# Tuning an antibody Fv against a Tsi6 family immunity protein

The starting design is an antibody Fv whose loops rest on a helical face of a Tsi6 family immunity protein from Vandammella animalimorsus.

Target sequence: MIIEDLLTAIAKAKEMTEFRLNVNRNYGVYIHAKEQLENMQDAVAGKISIDGLVIDIGIMAVKELEASDPEYADALSLAAYLFKQWFSRMS

Starting design: VH: EVQLQQSGPELEKPGASVKISCKASGYTFTYYLMNWVKQSNGKSLEWIGNIFVRVDYPSYNQKFKGRATLTVDKSSSTAYMQLKSLTSEDSAVYYCARGEVFGPALHYWGQGTTLTVSS VL: DIQMTQSPASLSASVGETVTITCRASKNINNELAWYQQKQGKSPQLLVYNANSLAEGVPSRFSGSGSGTQFSLKINSLQPEDFGSYYCQHYNVNPYTFGGGTKLEIK

Computed backbone of the complex, before any changes:
Amino acid sequence: MIIEDLLTAIAKAKEMTEFRLNVNRNYGVYIHAKEQLENMQDAVAGKISIDGLVIDIGIMAVKELEASDPEYADALSLAAYLFKQWFSRMS
Amino acid sequence: EVQLQQSGPELEKPGASVKISCKASGYTFTYYLMNWVKQSNGKSLEWIGNIFVRVDYPSYNQKFKGRATLTVDKSSSTAYMQLKSLTSEDSAVYYCARGEVFGPALHYWGQGTTLTVSS
Amino acid sequence: DIQMTQSPASLSASVGETVTITCRASKNINNELAWYQQKQGKSPQLLVYNANSLAEGVPSRFSGSGSGTQFSLKINSLQPEDFGSYYCQHYNVNPYTFGGGTKLEIK
Repeated sequence: MIIEDLLTAIAKAKEMTEFRLNVNRNYGVYIHAKEQLENMQDAVAGKISIDGLVIDIGIMAVKELEASDPEYADALSLAAYLFKQWFSRMS
Repeated sequence: EVQLQQSGPELEKPGASVKISCKASGYTFTYYLMNWVKQSNGKSLEWIGNIFVRVDYPSYNQKFKGRATLTVDKSSSTAYMQLKSLTSEDSAVYYCARGEVFGPALHYWGQGTTLTVSS
Repeated sequence: DIQMTQSPASLSASVGETVTITCRASKNINNELAWYQQKQGKSPQLLVYNANSLAEGVPSRFSGSGSGTQFSLKINSLQPEDFGSYYCQHYNVNPYTFGGGTKLEIK
């Protein structure tokens, strides 16, 4: 099911983000990714409204991480892609 | 220059399976979605599904789920669509088409592959 | 599924005329709509995406408009190469359905 895949993708991307923040806590890309992944998780759980919610970590992953950290870029891209599909169904 | 080169015409019997290929060149294969579209009677267009190449994640029109399988071979920049349990209603032209991951209008199309299913 | 109702199904016009083709979505699709042109025996080609953005290389006599559920493709000063079939498609939510098409013929 798409929602199971989405929750799995969010969890994986969050784990990878936390590992990277433990190494470089001030890198803006990691901080931004953490915030958006938490918002995505909270939206799926119904804790926050989806109205006006904007997720751009997929675009960021391509622009900032693809060459230097392709596995992390993949995780962020999948989570963002599946969230967009889930979001379109809820709108 | 972006090019999508599809495999040649197919003639099959009902109940068989077919696998159509789409070889991409002129761009980074993993950056995009590869979509598949069916055109019946030279007129009606139906979206079959797509695959997010980078992460090998297929999505299907429910109408084709269970019969269509979308795959990629990243090393050869080739996408595949397999269609099983063929009937005469599957006779059509099949296109691959590249779309953006976020905003997936179909910017580039293959030349099409004609499938004929008859007894 | 979101249904795309395209009209007219066929249309005859002369070179130099202006024509408009419409597409209605059964649900709000925001601006997530594309227009394609298909000439006989050829693959479709993208003309317009995101409702009103022209694809690369498409002449400025083509324009798209609309949002939500009502969309139009306008072709000013028809040229001989513009005759063929036109399709809308949404990409809001799976499945990404197409309109039934409009055949534009020379009068």

Nothing here has been assayed: all structures and effects on binding are a model's predictions. Numbering is sequential along each chain rather than by an antibody scheme.

Heavy-chain Leu33, Phe52, Val101 and Phe102 gather around target Tyr81. Heavy-chain Val55 and Tyr57 cover target Leu78, while heavy-chain Arg54 pairs with an acidic patch, target Glu66 and Asp74. Light-chain Glu32 forms a salt bridge with target Lys84, and light-chain Asn92 and Val93 meet target Ser88 and Arg89.

## Heavy-chain E100R

What does reversing a charge in CDR-H3 with E100R do? The variant ranks lower than the parent sequence, the best design so far. Neither glutamate nor arginine makes a lasting contact with the target here, so the contacts leave the decline unexplained.

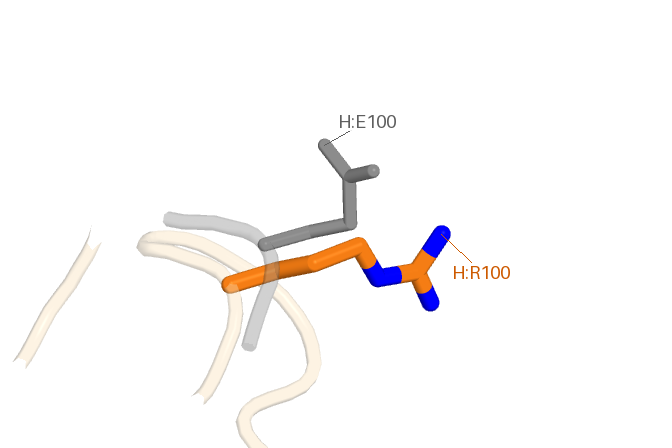
Heavy-chain E100R, with the old side chain gray and the new one orange; target residues, blue in close-ups, are too distant to appear here. Only one of the repeated predictions is pictured each time, with dashes for its possible hydrogen bonds; the description keeps to bonds found in a majority of the models.

## Heavy-chain V101F

How does the design respond when V101F enlarges the neighbouring residue? The modelled interface deteriorates sharply. Valine rests against target Tyr81, whereas the phenylalanine variant cannot be placed reliably on the target. The space beside Tyr81 probably fits a compact side chain better than a ring.

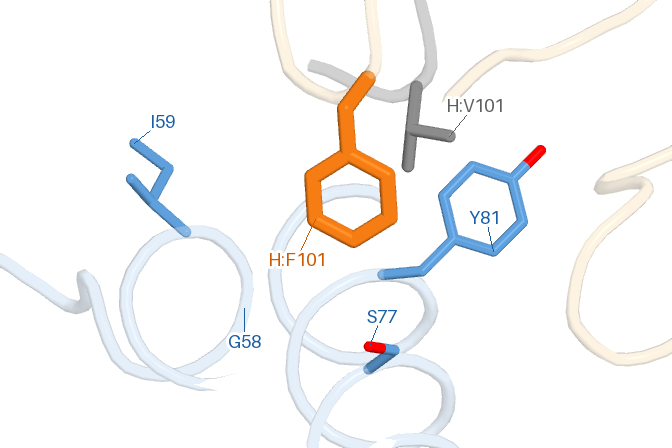
Heavy-chain V101F with target Gly58, Ile59, Ser77 and Tyr81.

## Heavy-chain Y31A

What follows when Y31A strips a ring from CDR-H1? The prediction is about unchanged. Tyrosine lies against target Glu66 and hydrogen-bonds to it, and alanine does neither. These contacts seem dispensable in this setting, and the parent sequence stays.

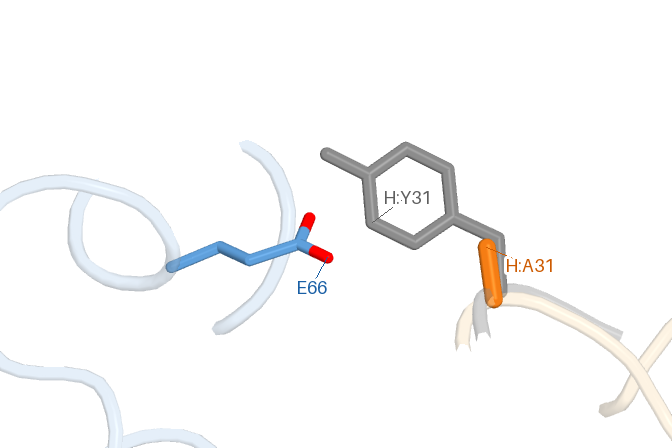
Heavy-chain Y31A beside target Glu66.

## Heavy-chain L33R/R54L/S59T

How does the combination L33R/R54L/S59T fare? It is a far poorer predicted binder, with no dependable pose. In the parent sequence, heavy-chain Leu33 leans on target Tyr81, Arg54 bridges to the acidic patch, and Ser59 only grazes the target. Putting a charge into the hydrophobic centre while removing one beside the acids could be doubly costly, but no mutation is tested alone.

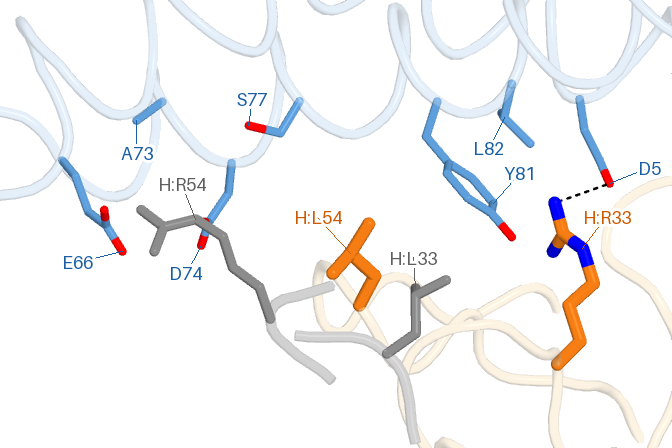
Heavy-chain L33R/R54L with target residues including Glu66, Asp74 and Tyr81.

## Light-chain N92Y

What does an aromatic residue in CDR-L3, N92Y, change? The variant ranks about level. Tyrosine keeps the backbone hydrogen bond to target Ser88, adds packing there and hydrogen-bonds to target Ser91. Light-chain Val93 also reaches Ser88. The extra contacts bring no clear predicted gain, and Asn92 stays.

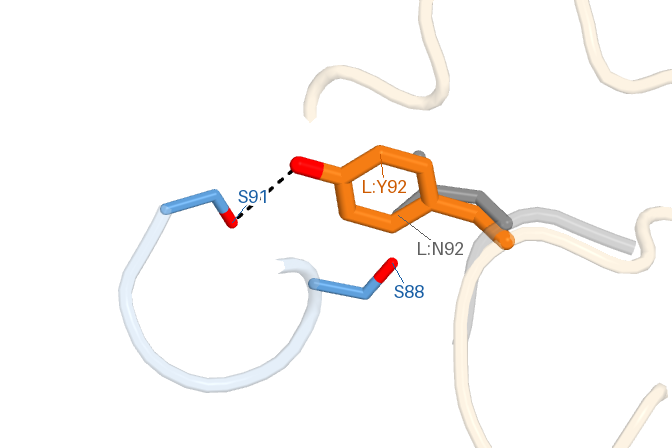
Light-chain N92Y with target Ser88 and Ser91.

## Heavy-chain Y57H

What happens when Y57H exchanges one ring for another? The design comes out far behind in the prediction. Tyrosine hydrogen-bonds to target Asp5 and covers target Leu78 and Leu82; with histidine, no convincing complex emerges. The shorter, more polar side chain probably cannot both reach the acid and shield the leucines.

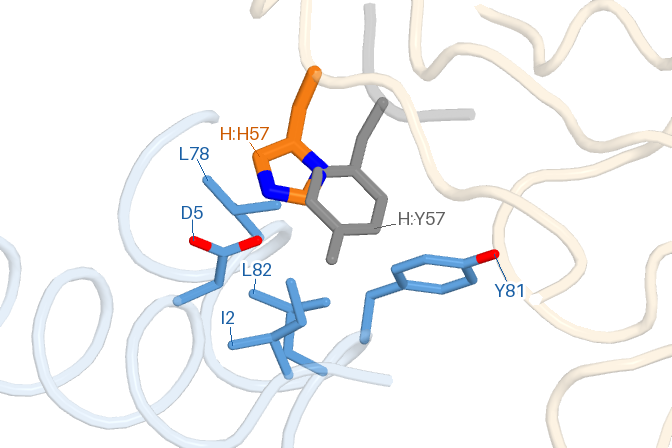
Heavy-chain Y57H with target Ile2, Asp5, Leu78, Tyr81 and Leu82.

## Heavy-chain Y31R

Where does Y31R, a positive charge in CDR-H1, leave the design? It stays roughly even with the parent sequence. Arginine still lies against target Glu66, replacing the hydrogen bond with a salt bridge. As with alanine, the position seems to matter little in this background, and tyrosine remains.

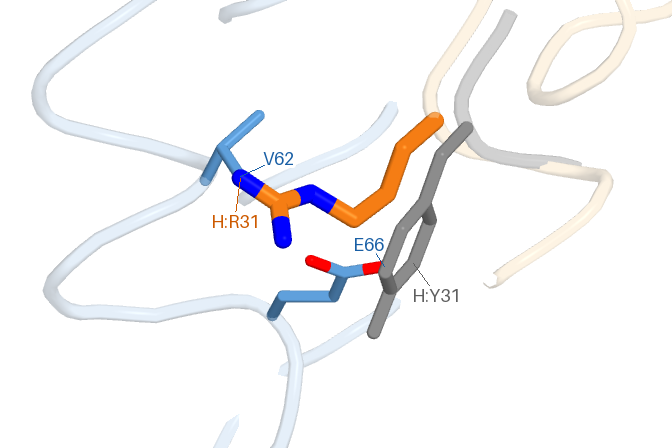
Heavy-chain Y31R with target Val62 and Glu66.

## Heavy-chain V55I

What is the effect of the one extra carbon in V55I? The modelled interface deteriorates. Isoleucine touches target Asp74 and Leu78 just as valine does, but heavy-chain Tyr31 loses its hydrogen bond to target Glu66. Since Y31A gives up that bond harmlessly, a subtle shift in fit is the likelier cause.

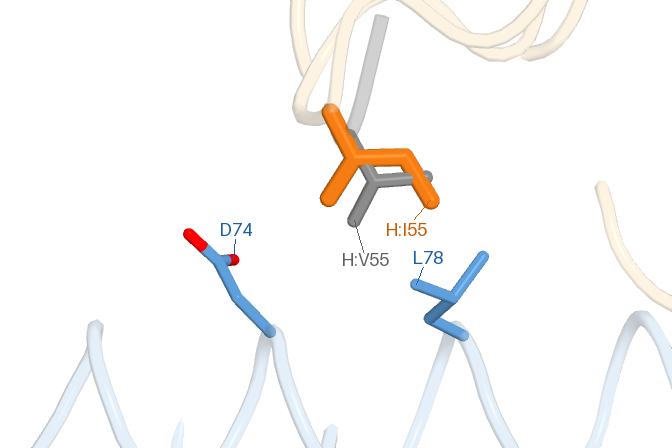
Heavy-chain V55I with target Asp74 and Leu78.

## Heavy-chain F52D/R54Y/V55I

What comes of reworking CDR-H2 with F52D/R54Y/V55I? The variant ranks far lower, and its placement is uncertain. It gives up the ring that covers target Ser77 and Tyr81 and the cation that pairs with the acidic patch, while adding an acid nearby. Any of these could contribute, as could V55I, already unfavorable alone.

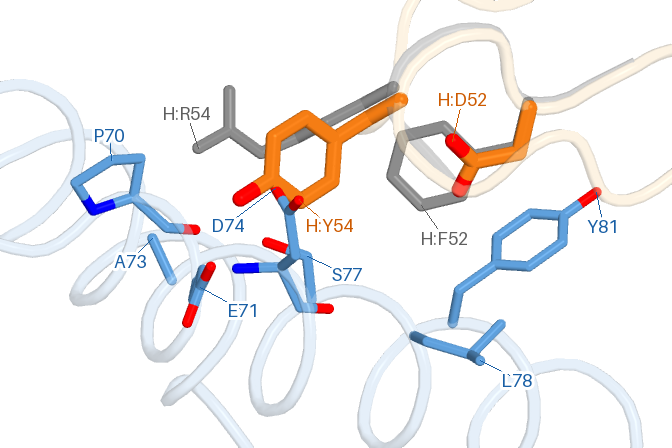
Heavy-chain F52D/R54Y laid onto the earlier design's pose, with target residues including Asp74, Ser77, Leu78 and Tyr81.

## Heavy-chain F29T/Y32K/R54K

How does F29T/Y32K/R54K compare with the parent sequence? It comes out ahead in the prediction, and all three mutations carry forward.

Heavy-chain Tyr32 has no stable contact, but Lys32 forms salt bridges with target Glu66 and Asp74 and touches target Ser77. Heavy-chain Lys54 keeps arginine's salt bridges, and position 29 stays off the target. Elsewhere in the heavy chain, Asn50 gains a hydrogen bond to target Tyr81, Phe52 reaches target Leu78 and Phe102 reaches target Val62, while Tyr31 and Val101 lose their contacts. The gain may reflect charge pairing or resettled loops, and cannot be assigned to one mutation.

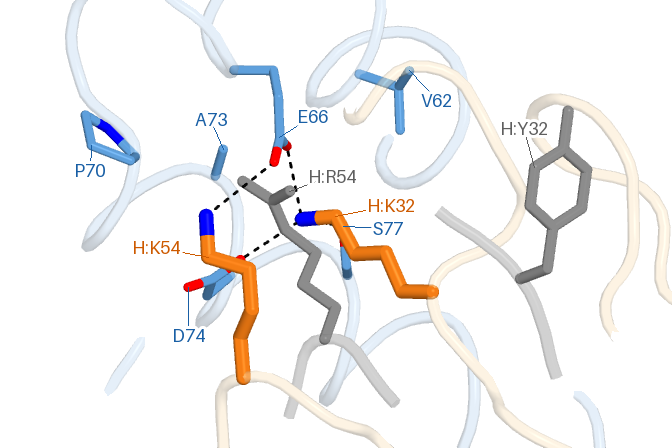
Heavy-chain Y32K/R54K with target residues including Glu66, Asp74 and Ser77.

## Heavy-chain S59F

What does the added bulk of S59F do? The ranking holds about steady. Serine only brushes target Tyr81, whereas phenylalanine sits against both Tyr81 and Leu82, and the light chain gains contacts with target Gln85 and Arg89. Heavy-chain Val55 leaves target Leu78, however, perhaps offsetting this. Ser59 stays.

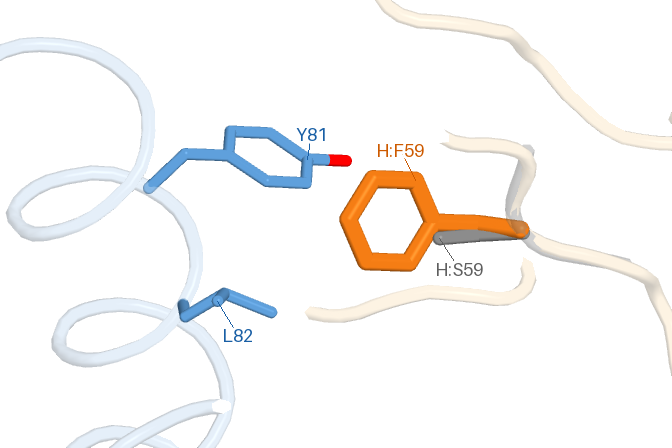
Heavy-chain S59F with target Tyr81 and Leu82.

## Heavy-chain F52I/S59D and light-chain N94R

What results from joining heavy-chain F52I/S59D to light-chain N94R? The design is a much poorer predicted binder and finds no trustworthy pose. Heavy-chain Phe52 spans target Ser77, Leu78 and Tyr81, which isoleucine may fail to do. Heavy-chain Asp59 would bring charge near that hydrophobic surface, and light-chain Arg94 might repel target Arg89, a backbone partner of Asn94. This round cannot separate these possibilities.

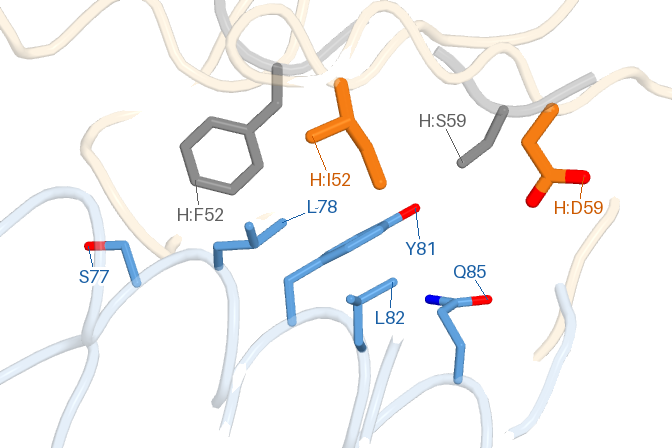
Heavy-chain F52I/S59D with target Ser77, Leu78, Tyr81, Leu82 and Gln85.

## Heavy-chain Y31H

How does Y31H fare in the altered CDR-H1? It ranks about the same and is not kept. Neither ring holds a steady contact with the target in this background. Heavy-chain Lys32 slips off target Ser77, apparently at little cost.

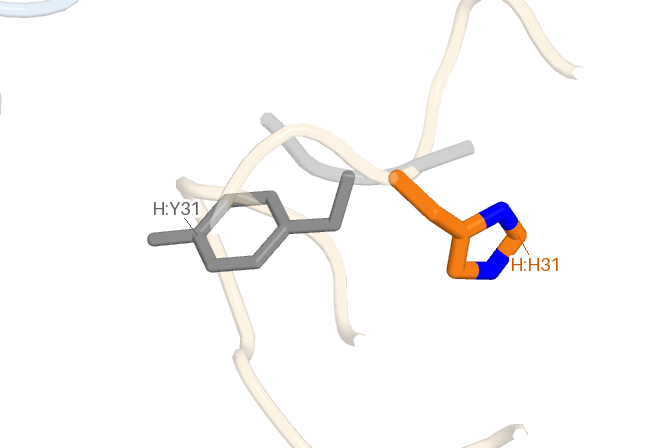
Heavy-chain Y31H, the old binder laid onto the new pose, with no target residue near enough to draw.

## Light-chain N92F

What does N92F do in CDR-L3? The modelled interface improves, and the mutation joins the parent sequence. Phenylalanine retains the backbone hydrogen bonds to target Lys84 and Ser88 and adds packing against Ser88. Light-chain Val93 now touches target Gln85, and light-chain Asn94 gains hydrogen bonds to target Gln85 and Arg89, although heavy-chain Lys54 loses its bridge to target Asp74.

The ring may help seat the loop on the helix. Tyrosine packs similarly without benefit, but in an earlier parent sequence, so either its hydroxyl or the background could explain the difference.

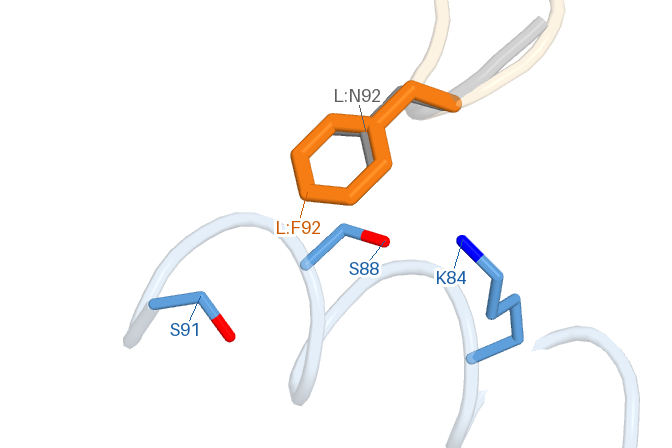
Light-chain N92F with target Lys84, Ser88 and Ser91.

## Heavy-chain N50F/F52G/S59P

How does CDR-H2 take N50F/F52G/S59P? The variant falls far behind in the prediction, without a well-defined complex. Heavy-chain Asn50 and Ser59 only skim target Tyr81, while Phe52 covers it along with target Ser77 and Leu78. A ring at position 50 apparently cannot stand in here, though glycine and proline may also distort the backbone.

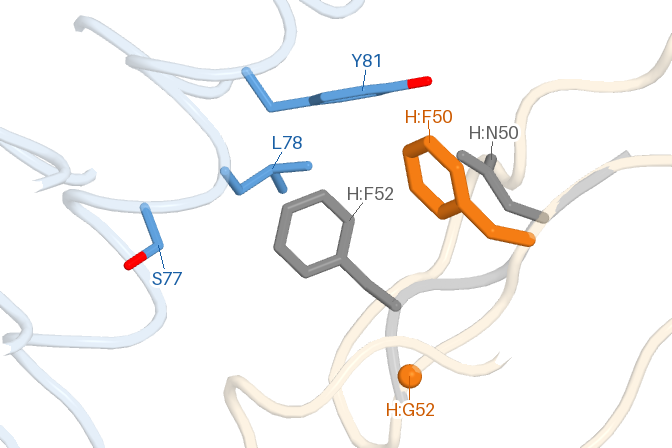
Heavy-chain N50F/F52G laid onto the earlier design's pose, with target Ser77, Leu78 and Tyr81.

## Heavy-chain E100R

What does E100R do in the present parent sequence? It comes out about level, and glutamate stays. Again neither residue engages the target steadily. The same mutation ranks lower in the first round, so its effect seems to depend on background in a way the contacts do not reveal.

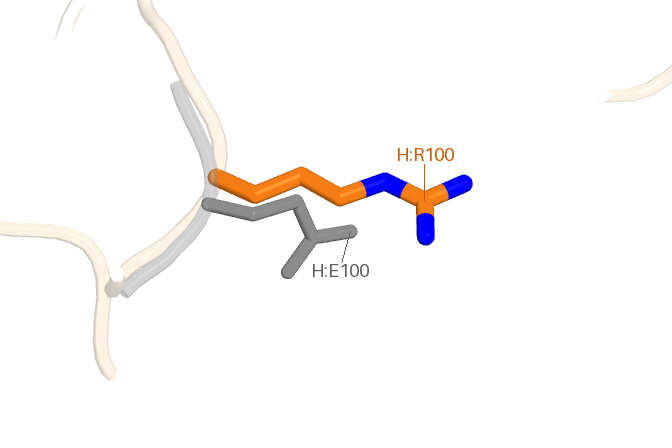
Heavy-chain E100R, with no target residue close enough to show.

## Light-chain N94L

What happens when N94L trades an amide for a hydrocarbon? The prediction hardly moves, and Asn94 is retained. Asparagine hydrogen-bonds to target Tyr81, Gln85 and Arg89; leucine keeps only a backbone bond to Gln85 and rests against it. Light-chain Val93 and Tyr96 lose their contacts with Gln85, while heavy-chain Lys54 regains its bridge to target Asp74. Losses and gains may roughly cancel.

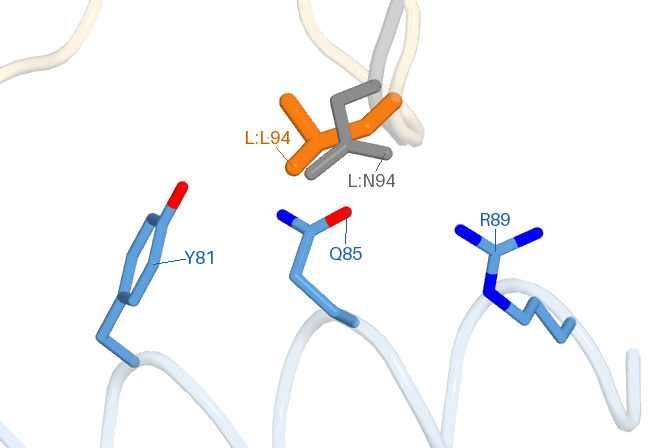
Light-chain N94L with target Tyr81, Gln85 and Arg89.

## Heavy-chain K32L

What follows when K32L removes a charge from CDR-H1? The variant is a better predicted binder and becomes the parent sequence. Lysine bridges to target Glu66 and Asp74 and touches target Ser77, whereas leucine makes no lasting contact. Its neighbours engage instead: heavy-chain Thr30 hydrogen-bonds to Glu66, and heavy-chain Tyr31 lies against target Val62 and Glu66. Leucine probably lets the loop settle differently, and the lost salt bridges may be worth little once the cost of shedding water is paid.

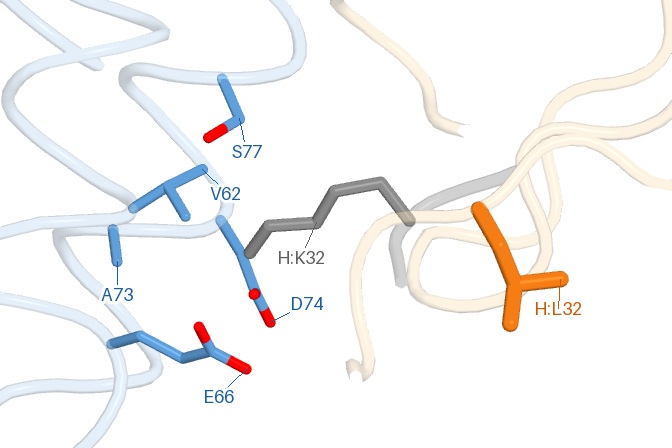
Heavy-chain K32L with target Val62, Glu66, Ala73, Asp74 and Ser77.

## The resulting design and what the target wants

The best design carries heavy-chain F29T/Y32L/R54K and light-chain N92F. It ranks far higher than the start, and its interface is predicted with confidence.

Final design: VH: EVQLQQSGPELEKPGASVKISCKASGYTTTYLLMNWVKQSNGKSLEWIGNIFVKVDYPSYNQKFKGRATLTVDKSSSTAYMQLKSLTSEDSAVYYCARGEVFGPALHYWGQGTTLTVSS VL: DIQMTQSPASLSASVGETVTITCRASKNINNELAWYQQKQGKSPQLLVYNANSLAEGVPSRFSGSGSGTQFSLKINSLQPEDFGSYYCQHYFVNPYTFGGGTKLEIK

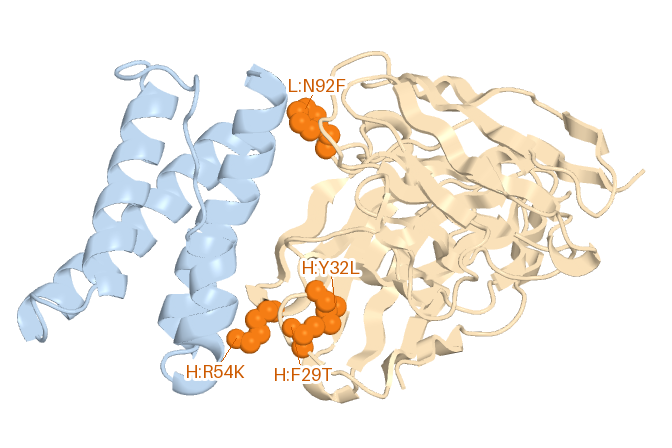
The whole final complex, target pale blue and binder pale orange, with side chains that differ from the start as orange spheres.

The predictions favor a closely fitted hydrophobic cover over target Leu78, Tyr81 and Leu82. On the heavy chain, that means aromatic Phe52 and Phe102, aliphatic Leu33, compact valines at 55 and 101, and Tyr57, which also hydrogen-bonds to target Asp5. Single mutations support the choices at 55, 57 and 101. Leu33 and Phe52 change only in combinations, and Phe102 is untested.

At target Glu66 and Asp74, they favor heavy-chain Thr30, Tyr31 and a positive residue at 54, with leucine rather than lysine at 32. Tyr31, replaceable in earlier backgrounds, ends up lying broadly across this patch and hydrogen-bonding to Asp74. On the light chain, the favored design sets Phe92 against target Ser88 and Glu32 against target Lys84, with Val93, Asn94 and Tyr96 around target Gln85; leucine is tolerated at 94.

The predictions argue against enlarging the two heavy-chain valines, shortening Tyr57 to histidine, and combinations that remove Phe52 or put charge near target Tyr81. An added contact or salt bridge does not by itself make a better predicted binder.